Designing a minibinder against adenylosuccinate synthetase

The target is adenylosuccinate synthetase from Bacillota, an enzyme of purine nucleotide synthesis, possibly represented here by a single domain. The site is a largely hydrophobic helix face and its neighboring loops and strands.

Target sequence: MVMKLTNCVDAAVMQVNTVQRPDGLDACWFDTVATRYGCMIQGATEAVLTNLDVLGYLDDIPVCVGYELADGITIDQFPVTAELQTAKPVLRTLKGWKCDLSHIRSFEELPEAAQQYVQYIESSIGVPIKTVSVGPRRDQVMTR

Starting 94-residue binder: GSLFEEAEELVEDEDAREFIRLAEEFLEAYNSGDIEKAEEIQRKLASVKARLSFKEFHIAMNLIEFILANGLKGSPSEIVEQMKEMIAQLMREQ

Backbone model:
Amino acid sequence: MVMKLTNCVDAAVMQVNTVQRPDGLDACWFDTVATRYGCMIQGATEAVLTNLDVLGYLDDIPVCVGYELADGITIDQFPVTAELQTAKPVLRTLKGWKCDLSHIRSFEELPEAAQQYVQYIESSIGVPIKTVSVGPRRDQVMTR
Amino acid sequence: GSLFEEAEELVEDEDAREFIRLAEEFLEAYNSGDIEKAEEIQRKLASVKARLSFKEFHIAMNLIEFILANGLKGSPSEIVEQMKEMIAQLMREQ
């Protein structure tokens, strides 16, 4: 996951990315716990979710929703330093959409699975996702 | 020390260092359930952010986000080396 930030005097906008490799060698999935903490630290009031199109090849999309500690207890908080060496991500899988999103320009036209993914991330990070990107061009965005 | 302390050592700007230090303090307060302290630290974070240039804030937040996203994925020394590489890349973008 790669997050990009926008500095704004009257509002903070957090740009969050989801990146996942097809071959699984560098499986980077969206980490809702880490992102929630980043939003709180930055003082973000809304987010831009980018690279939604990158996930279109997956049947199921993993999302980190918590961590399992060495004693088997699951937490939904980011581990403190001593716990980092032993904590494991807890993954929830969401339905993938298996289609090209790059031509879509309104949120309601997204496949239901993509809408549900965006809504799940939004509820998990604690700030509204006002903008969703489906490609690298400036016109490949939609607002909510 | 901690990865946040290591990240602090990698930046020169004193306000950026303070921002990184406060981020670790926020994590600790929030995790312990001390909501009043966590809210106090958030106000301090906002105050320091207002004093940072965009470049310094970008560097500090990238380090913090890197720790949050990757701190579980390697030894402390490996993560520190990756943070050094990330800073070198960010500085080249100038």

Initially, the binder's second, third and fourth helices gather around target Tyr37, Met40, Ile41 and Gln42, with target Phe78 alongside. All structures and outcomes here are computed, so experiments might tell a different story. Each variant is built on and compared with the current lead, beginning with this design.

1. Is F19W+L45F+M61L predicted to enhance binding? No, modelled binding falls sharply. All three original side chains rest against target Ile41, but among their replacements only Phe45 does. The binder shifts and its Ile64 also leaves Ile41, suggesting that this hydrophobic cluster depends on shape.

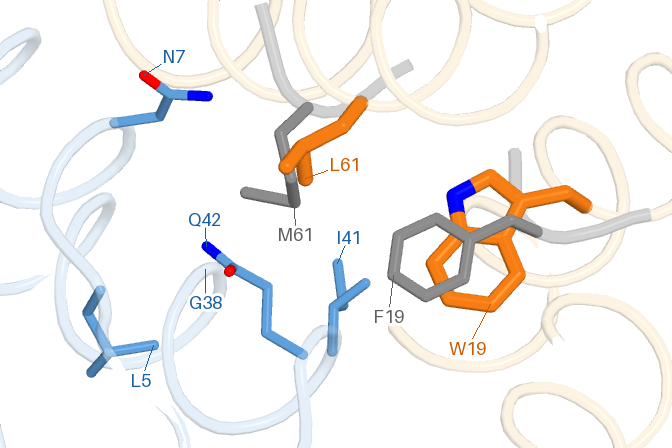
M61L and F19W near target Ile41 and Gln42, with old side chains gray, new ones orange and target residues blue. In every panel, a dashed line is a polar contact in that particular model; some don't hold up in repeat predictions, and the text doesn't count them.

2. Does E65M+L72P retain less predicted affinity than the current lead? No, it is expected to hold more, and both swaps carry forward. In binder helix 4, Glu65 only grazes the target, whereas Met65 settles against target Met3, Met14 and Gly38, a nonpolar patch that plausibly prefers an uncharged partner. Binder Pro72 keeps leucine's contacts with target Tyr67 and Leu84 and adds Phe78. Either swap could be responsible.

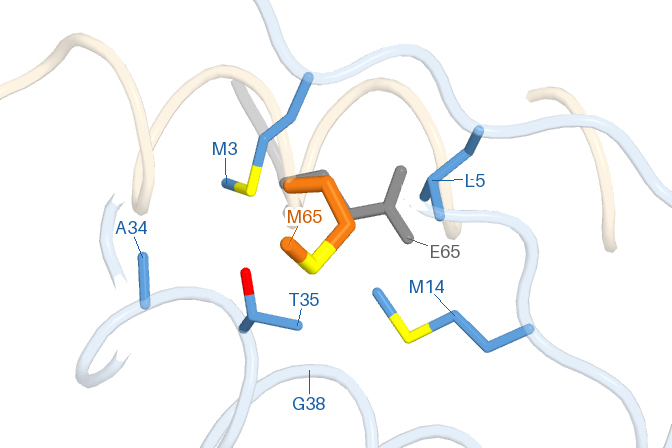
E65M near target Met3, Met14 and Gly38.

3. Is F19M+Y30W+P76M likely to hurt the interaction? Yes, it likely does. In binder helix 2, position 19 loses target Ile41, and position 30 keeps target Met40 but loses Tyr37. These losses apparently outweigh new backbone hydrogen bonds from binder Met76 and Gly71 to target Gln85.

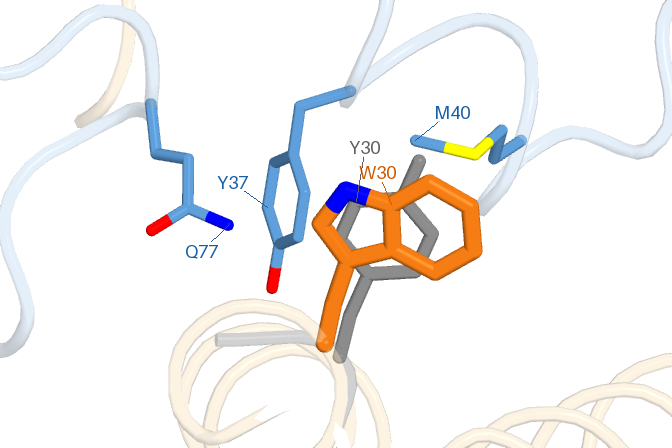
Y30W near target Tyr37, Met40 and Gln77.

4. Is predicted binding enhanced by M61H+L68M? No, it is diminished in the model. In binder helix 4, His61 gains a hydrogen bond to target Gln42 but gives up methionine's contacts with target Leu5 and Ile41. Binder Met68 keeps leucine's partners. Lost hydrophobic packing may be the cost, though neither swap is tested alone.

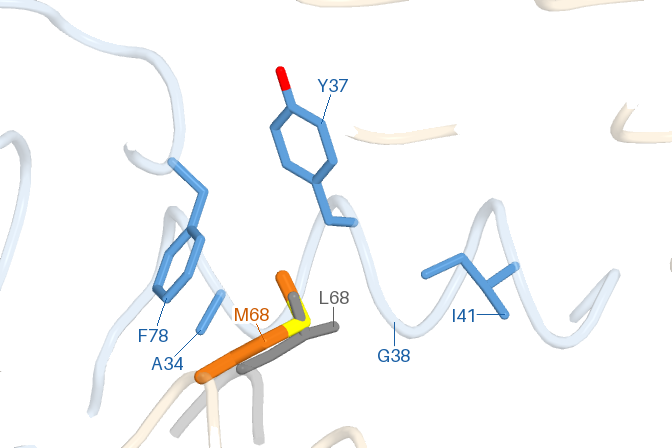
L68M near target Ala34, Tyr37 and Phe78.

5. What would you predict F26L does to target engagement? It probably weakens it. This helix 2 position touches target Met40 and Ile41 either way, but the larger ring may cover them better. Binder Asn31 also loses its backbone hydrogen bond to target Gln77, and binder Met65 leaves target Met14.

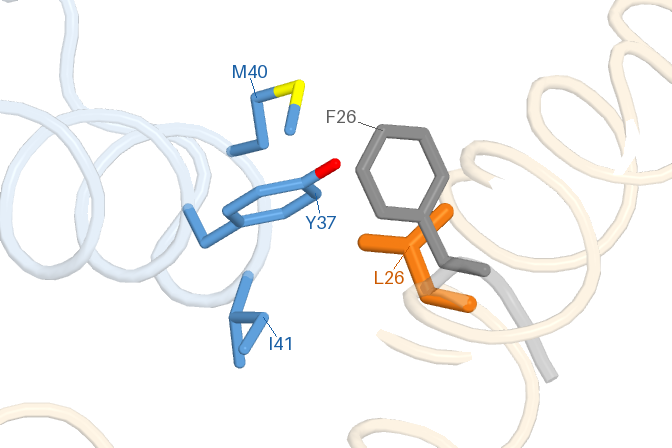
F26L near target Tyr37, Met40 and Ile41.

6. Does S2L+N31A+I64M enhance modelled binding? No, a large drop is predicted. Alanine cannot reproduce binder Asn31's hydrogen bonds to target Tyr37 and the Phe78 backbone. The binder moves, its position 2 leaves target Thr81, and its positions 61 and 64 both leave target Ile41. No single swap can be blamed.

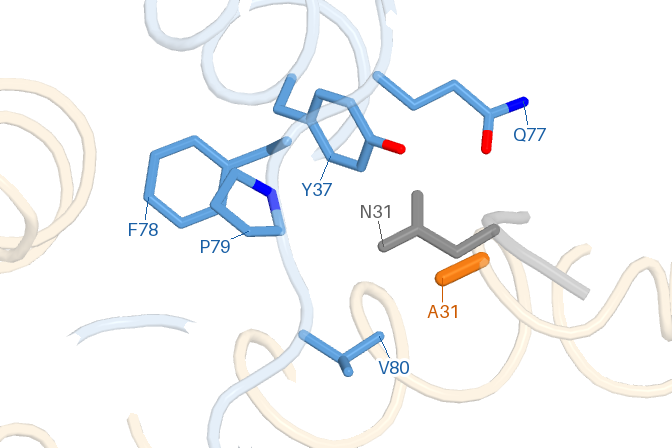
N31A near target Tyr37, Gln77 and Phe78.

7. Does N31V retain less predicted affinity? No, it is expected to retain about the same, and the current lead stays. Valine gives up this helix 2 position's hydrogen bonds yet still lies against target Gln77 and Val80, which alanine hardly reaches. Those bonds therefore seem dispensable, perhaps provided the packing survives.

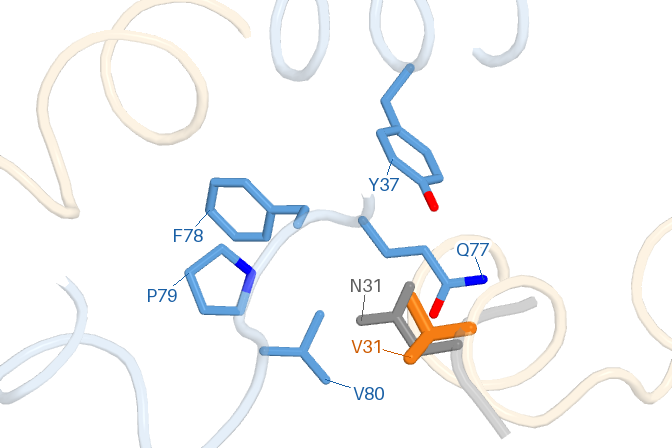
N31V near target Tyr37, Gln77 and Val80.

8. Would you expect L3K+F26L+P72V to hurt the interaction? Yes, it likely does. F26L is already unfavorable alone, and binder Val72 only skims the surface where proline fits against target Tyr67, Phe78 and Leu84. Binder position 3 remains peripheral.

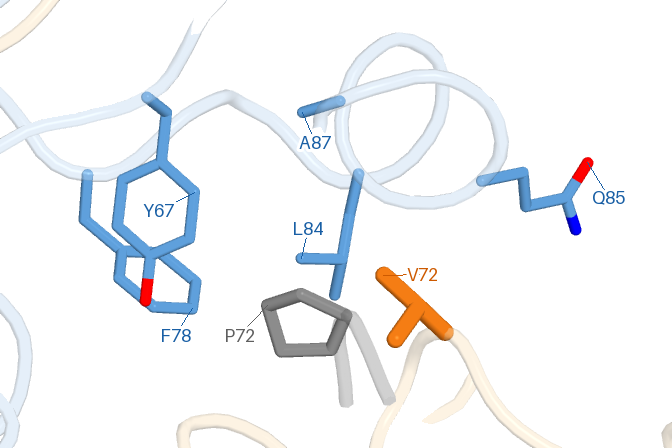
P72V near target Tyr67, Phe78 and Leu84.

9. Is computed binding enhanced by E24R+L27F? No, the prediction is essentially unaltered, and neither swap is kept. In binder helix 2, Arg24 forfeits glutamate's hydrogen bond to target Thr81, while position 27 trades target Phe78 for Ile41 as the binder shifts. Gains and losses may cancel.

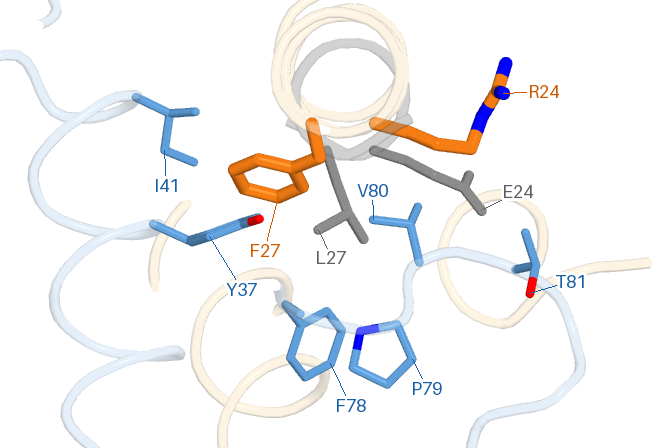
L27F and E24R near target Tyr37, Ile41, Val80 and Thr81.

10. What should Y30I+Q42P+M65K do to engagement? It probably weakens it greatly. The binder cannot be placed reliably, so its new contacts are unknown. Possible causes include removing a ring from target Tyr37 and Met40, disrupting binder helix 3 with proline, and bringing charge to target Met3 and Met14.

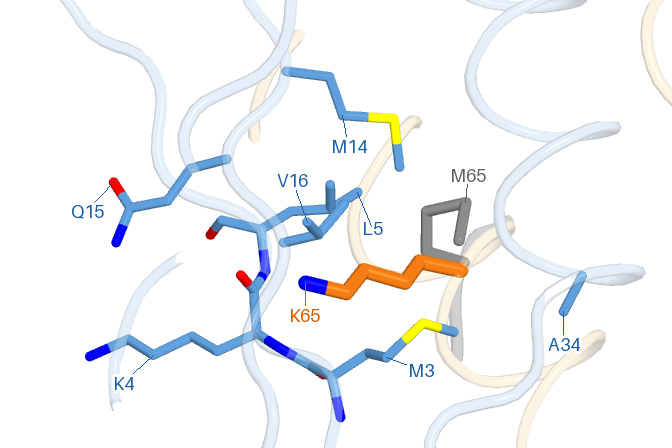
M65K, laid onto the earlier design's pose, near target Met3 and Met14.

11. Is L45V+M65G+L68F expected to enhance binding? No, predicted binding is much weaker. Binder Val45 scarcely reaches target Ile41, and Gly65 has no side chain to fill methionine's place. Binder Phe68 adds contact with Ile41, but the binder repositions and its Met61 and Ile64 lose theirs. Bulk in one place apparently cannot offset gaps elsewhere.

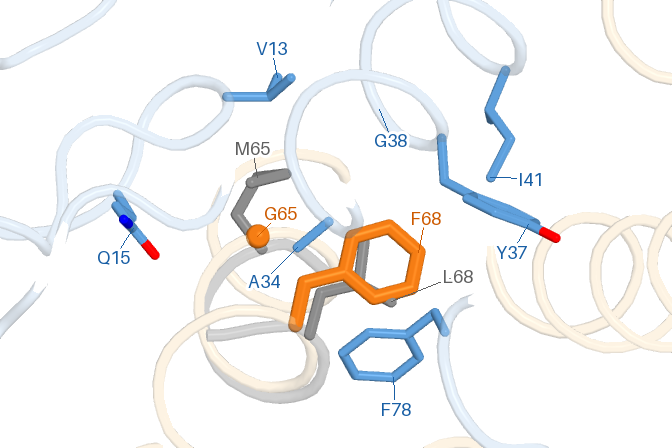
L68F and M65G near target Ala34, Tyr37, Gly38 and Ile41.

12. Does F19V+A23V+F26Y retain less modelled affinity? Yes, far less is predicted. All three original helix 2 residues touch target Ile41, and the swaps shrink one, enlarge another and add a hydroxyl to the third. That may spoil the fit, but no trustworthy arrangement emerges to show how.

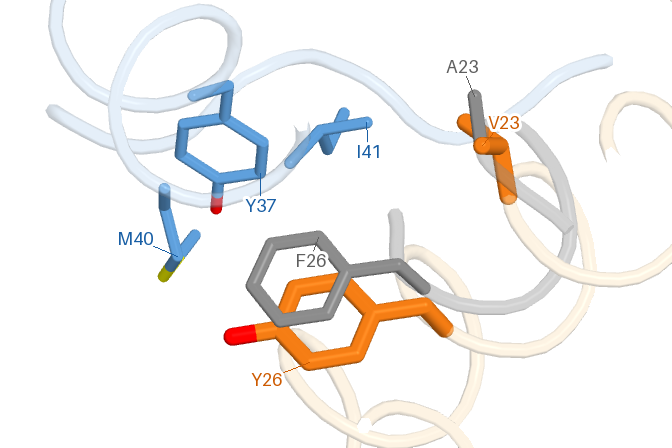
F26Y and A23V near target Tyr37, Met40 and Ile41.

13. Is K73F likely to hurt the interaction? No, it should help, and it carries forward. In binder helix 4, lysine's salt bridge to target Asp31 gives way to a ring nestled against target Trp29, Tyr67, Ala87, Lys88 and Pro89. The binder shifts, its Pro72 leaving target Leu84 and forming a backbone hydrogen bond with Ala87. Covering this partly aromatic patch seems worth more than the charge pair.

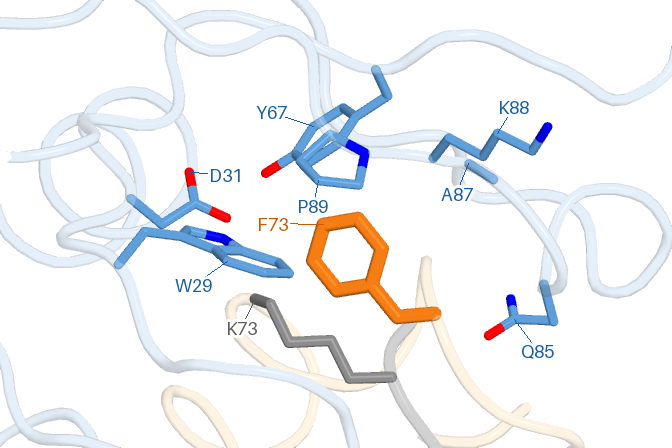
K73F near target Trp29, Asp31, Tyr67 and Pro89.

14. Is predicted binding enhanced by L27V+N62S+M65F? Yes, the prediction improves, and all three swaps join the current lead. Binder Val27 exchanges target Ile41 for Val80, and binder Ile67 now meets target Phe78. Binder Phe65 keeps only target Gly38, binder Met61 loses target Gly38 and Ile41, and position 62 has no lasting contact either way. These contacts do not readily explain the gain.

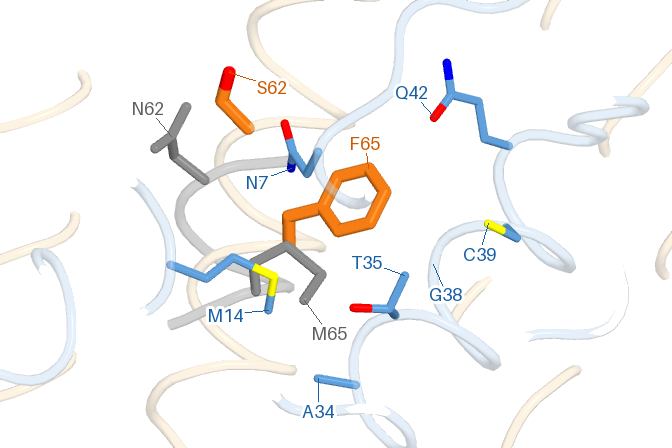
M65F and N62S near target Met14, Gly38 and Gln42.

15. What do you predict for engagement with N31Q+F65Y+P72G? It is probably much weaker. The longer binder Gln31 loses asparagine's hydrogen bonds and close packing. Flexible Gly72 loses proline's fit against target Tyr67, Phe78 and Pro79, plus the bond to Ala87. Binder Tyr65 reaches target Met14 and hydrogen-bonds to Thr35, apparently without compensating.

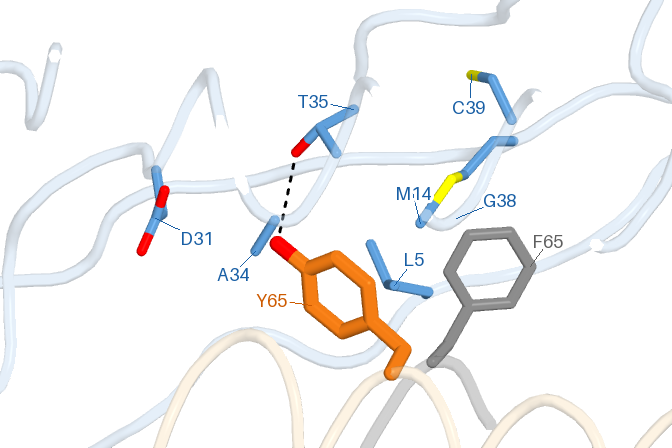
F65Y near target Met14, Thr35 and Gly38.

16. Does I64V enhance computed binding? No, the prediction is about the same, so isoleucine stays. The shorter helix 4 side chain still touches target Ile41, and binder Met61 regains target Gly38 and Ile41, perhaps making up for the lost bulk.

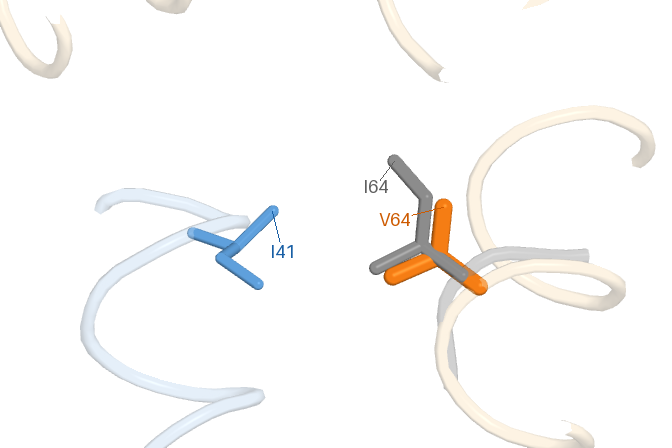
I64V beside target Ile41.

17. Does V27W+P72W retain less predicted affinity? Yes, it is expected to retain far less. Binder Trp27 adds a hydrogen bond to the target's Phe78 backbone, while binder Trp72 trades target Phe78, Pro79 and the Ala87 bond for Leu84 and Pro89. The binder shifts, taking its Phe19 and Ala23 off target Ile41. The bulky rings may lever the central cluster away.

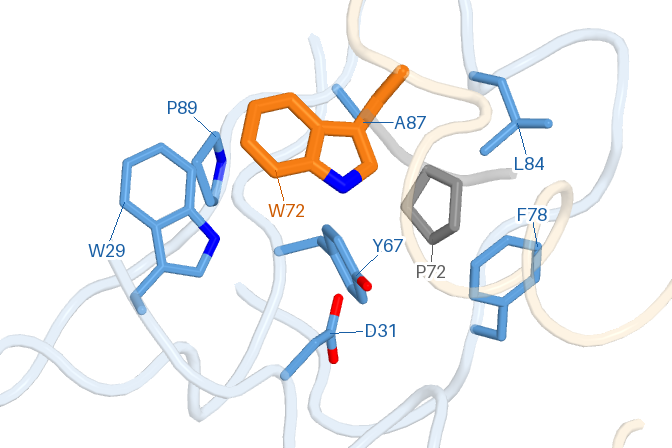
P72W near target Tyr67, Leu84 and Pro89.

The best design is variant 14, predicted to bind far better than the start, from which it differs by L27V+N62S+E65F+L72P+K73F. Its interface is modelled with confidence.

Final sequence: GSLFEEAEELVEDEDAREFIRLAEEFVEAYNSGDIEKAEEIQRKLASVKARLSFKEFHIAMSLIFFILANGPFGSPSEIVEQMKEMIAQLMREQ

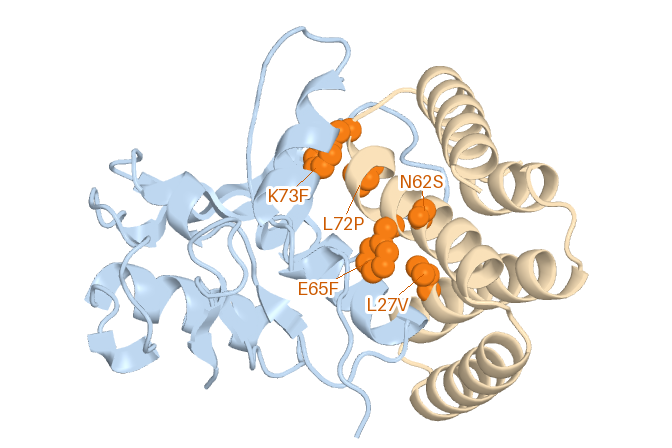
The final complex, with the target pale blue, the binder pale orange and side chains that differ from the start as orange spheres.

What, then, does this target want? The predictions favor a fitted hydrophobic cradle for target Met40 and Ile41, formed by binder Phe19, Ala23, Phe26, Tyr30, Leu45 and Ile64. Phenylalanine beats leucine at binder position 26, while valine suffices at 64. Nearby, binder Val27 and Leu68 cover target Tyr37 and Phe78, and binder Met61 meets target Gln42. Binder position 31 accepts either hydrogen-bonding asparagine or closely packed valine.

Along binder helix 4, the predictions favor methionine or phenylalanine at 65, proline at 72 and phenylalanine at 73, though only the last is tested alone. They disfavor combinations that uncover target Ile41, put charge or glycine at binder position 65, or replace binder Pro72. A new hydrogen bond is no assurance of better predicted binding when packing is lost alongside it.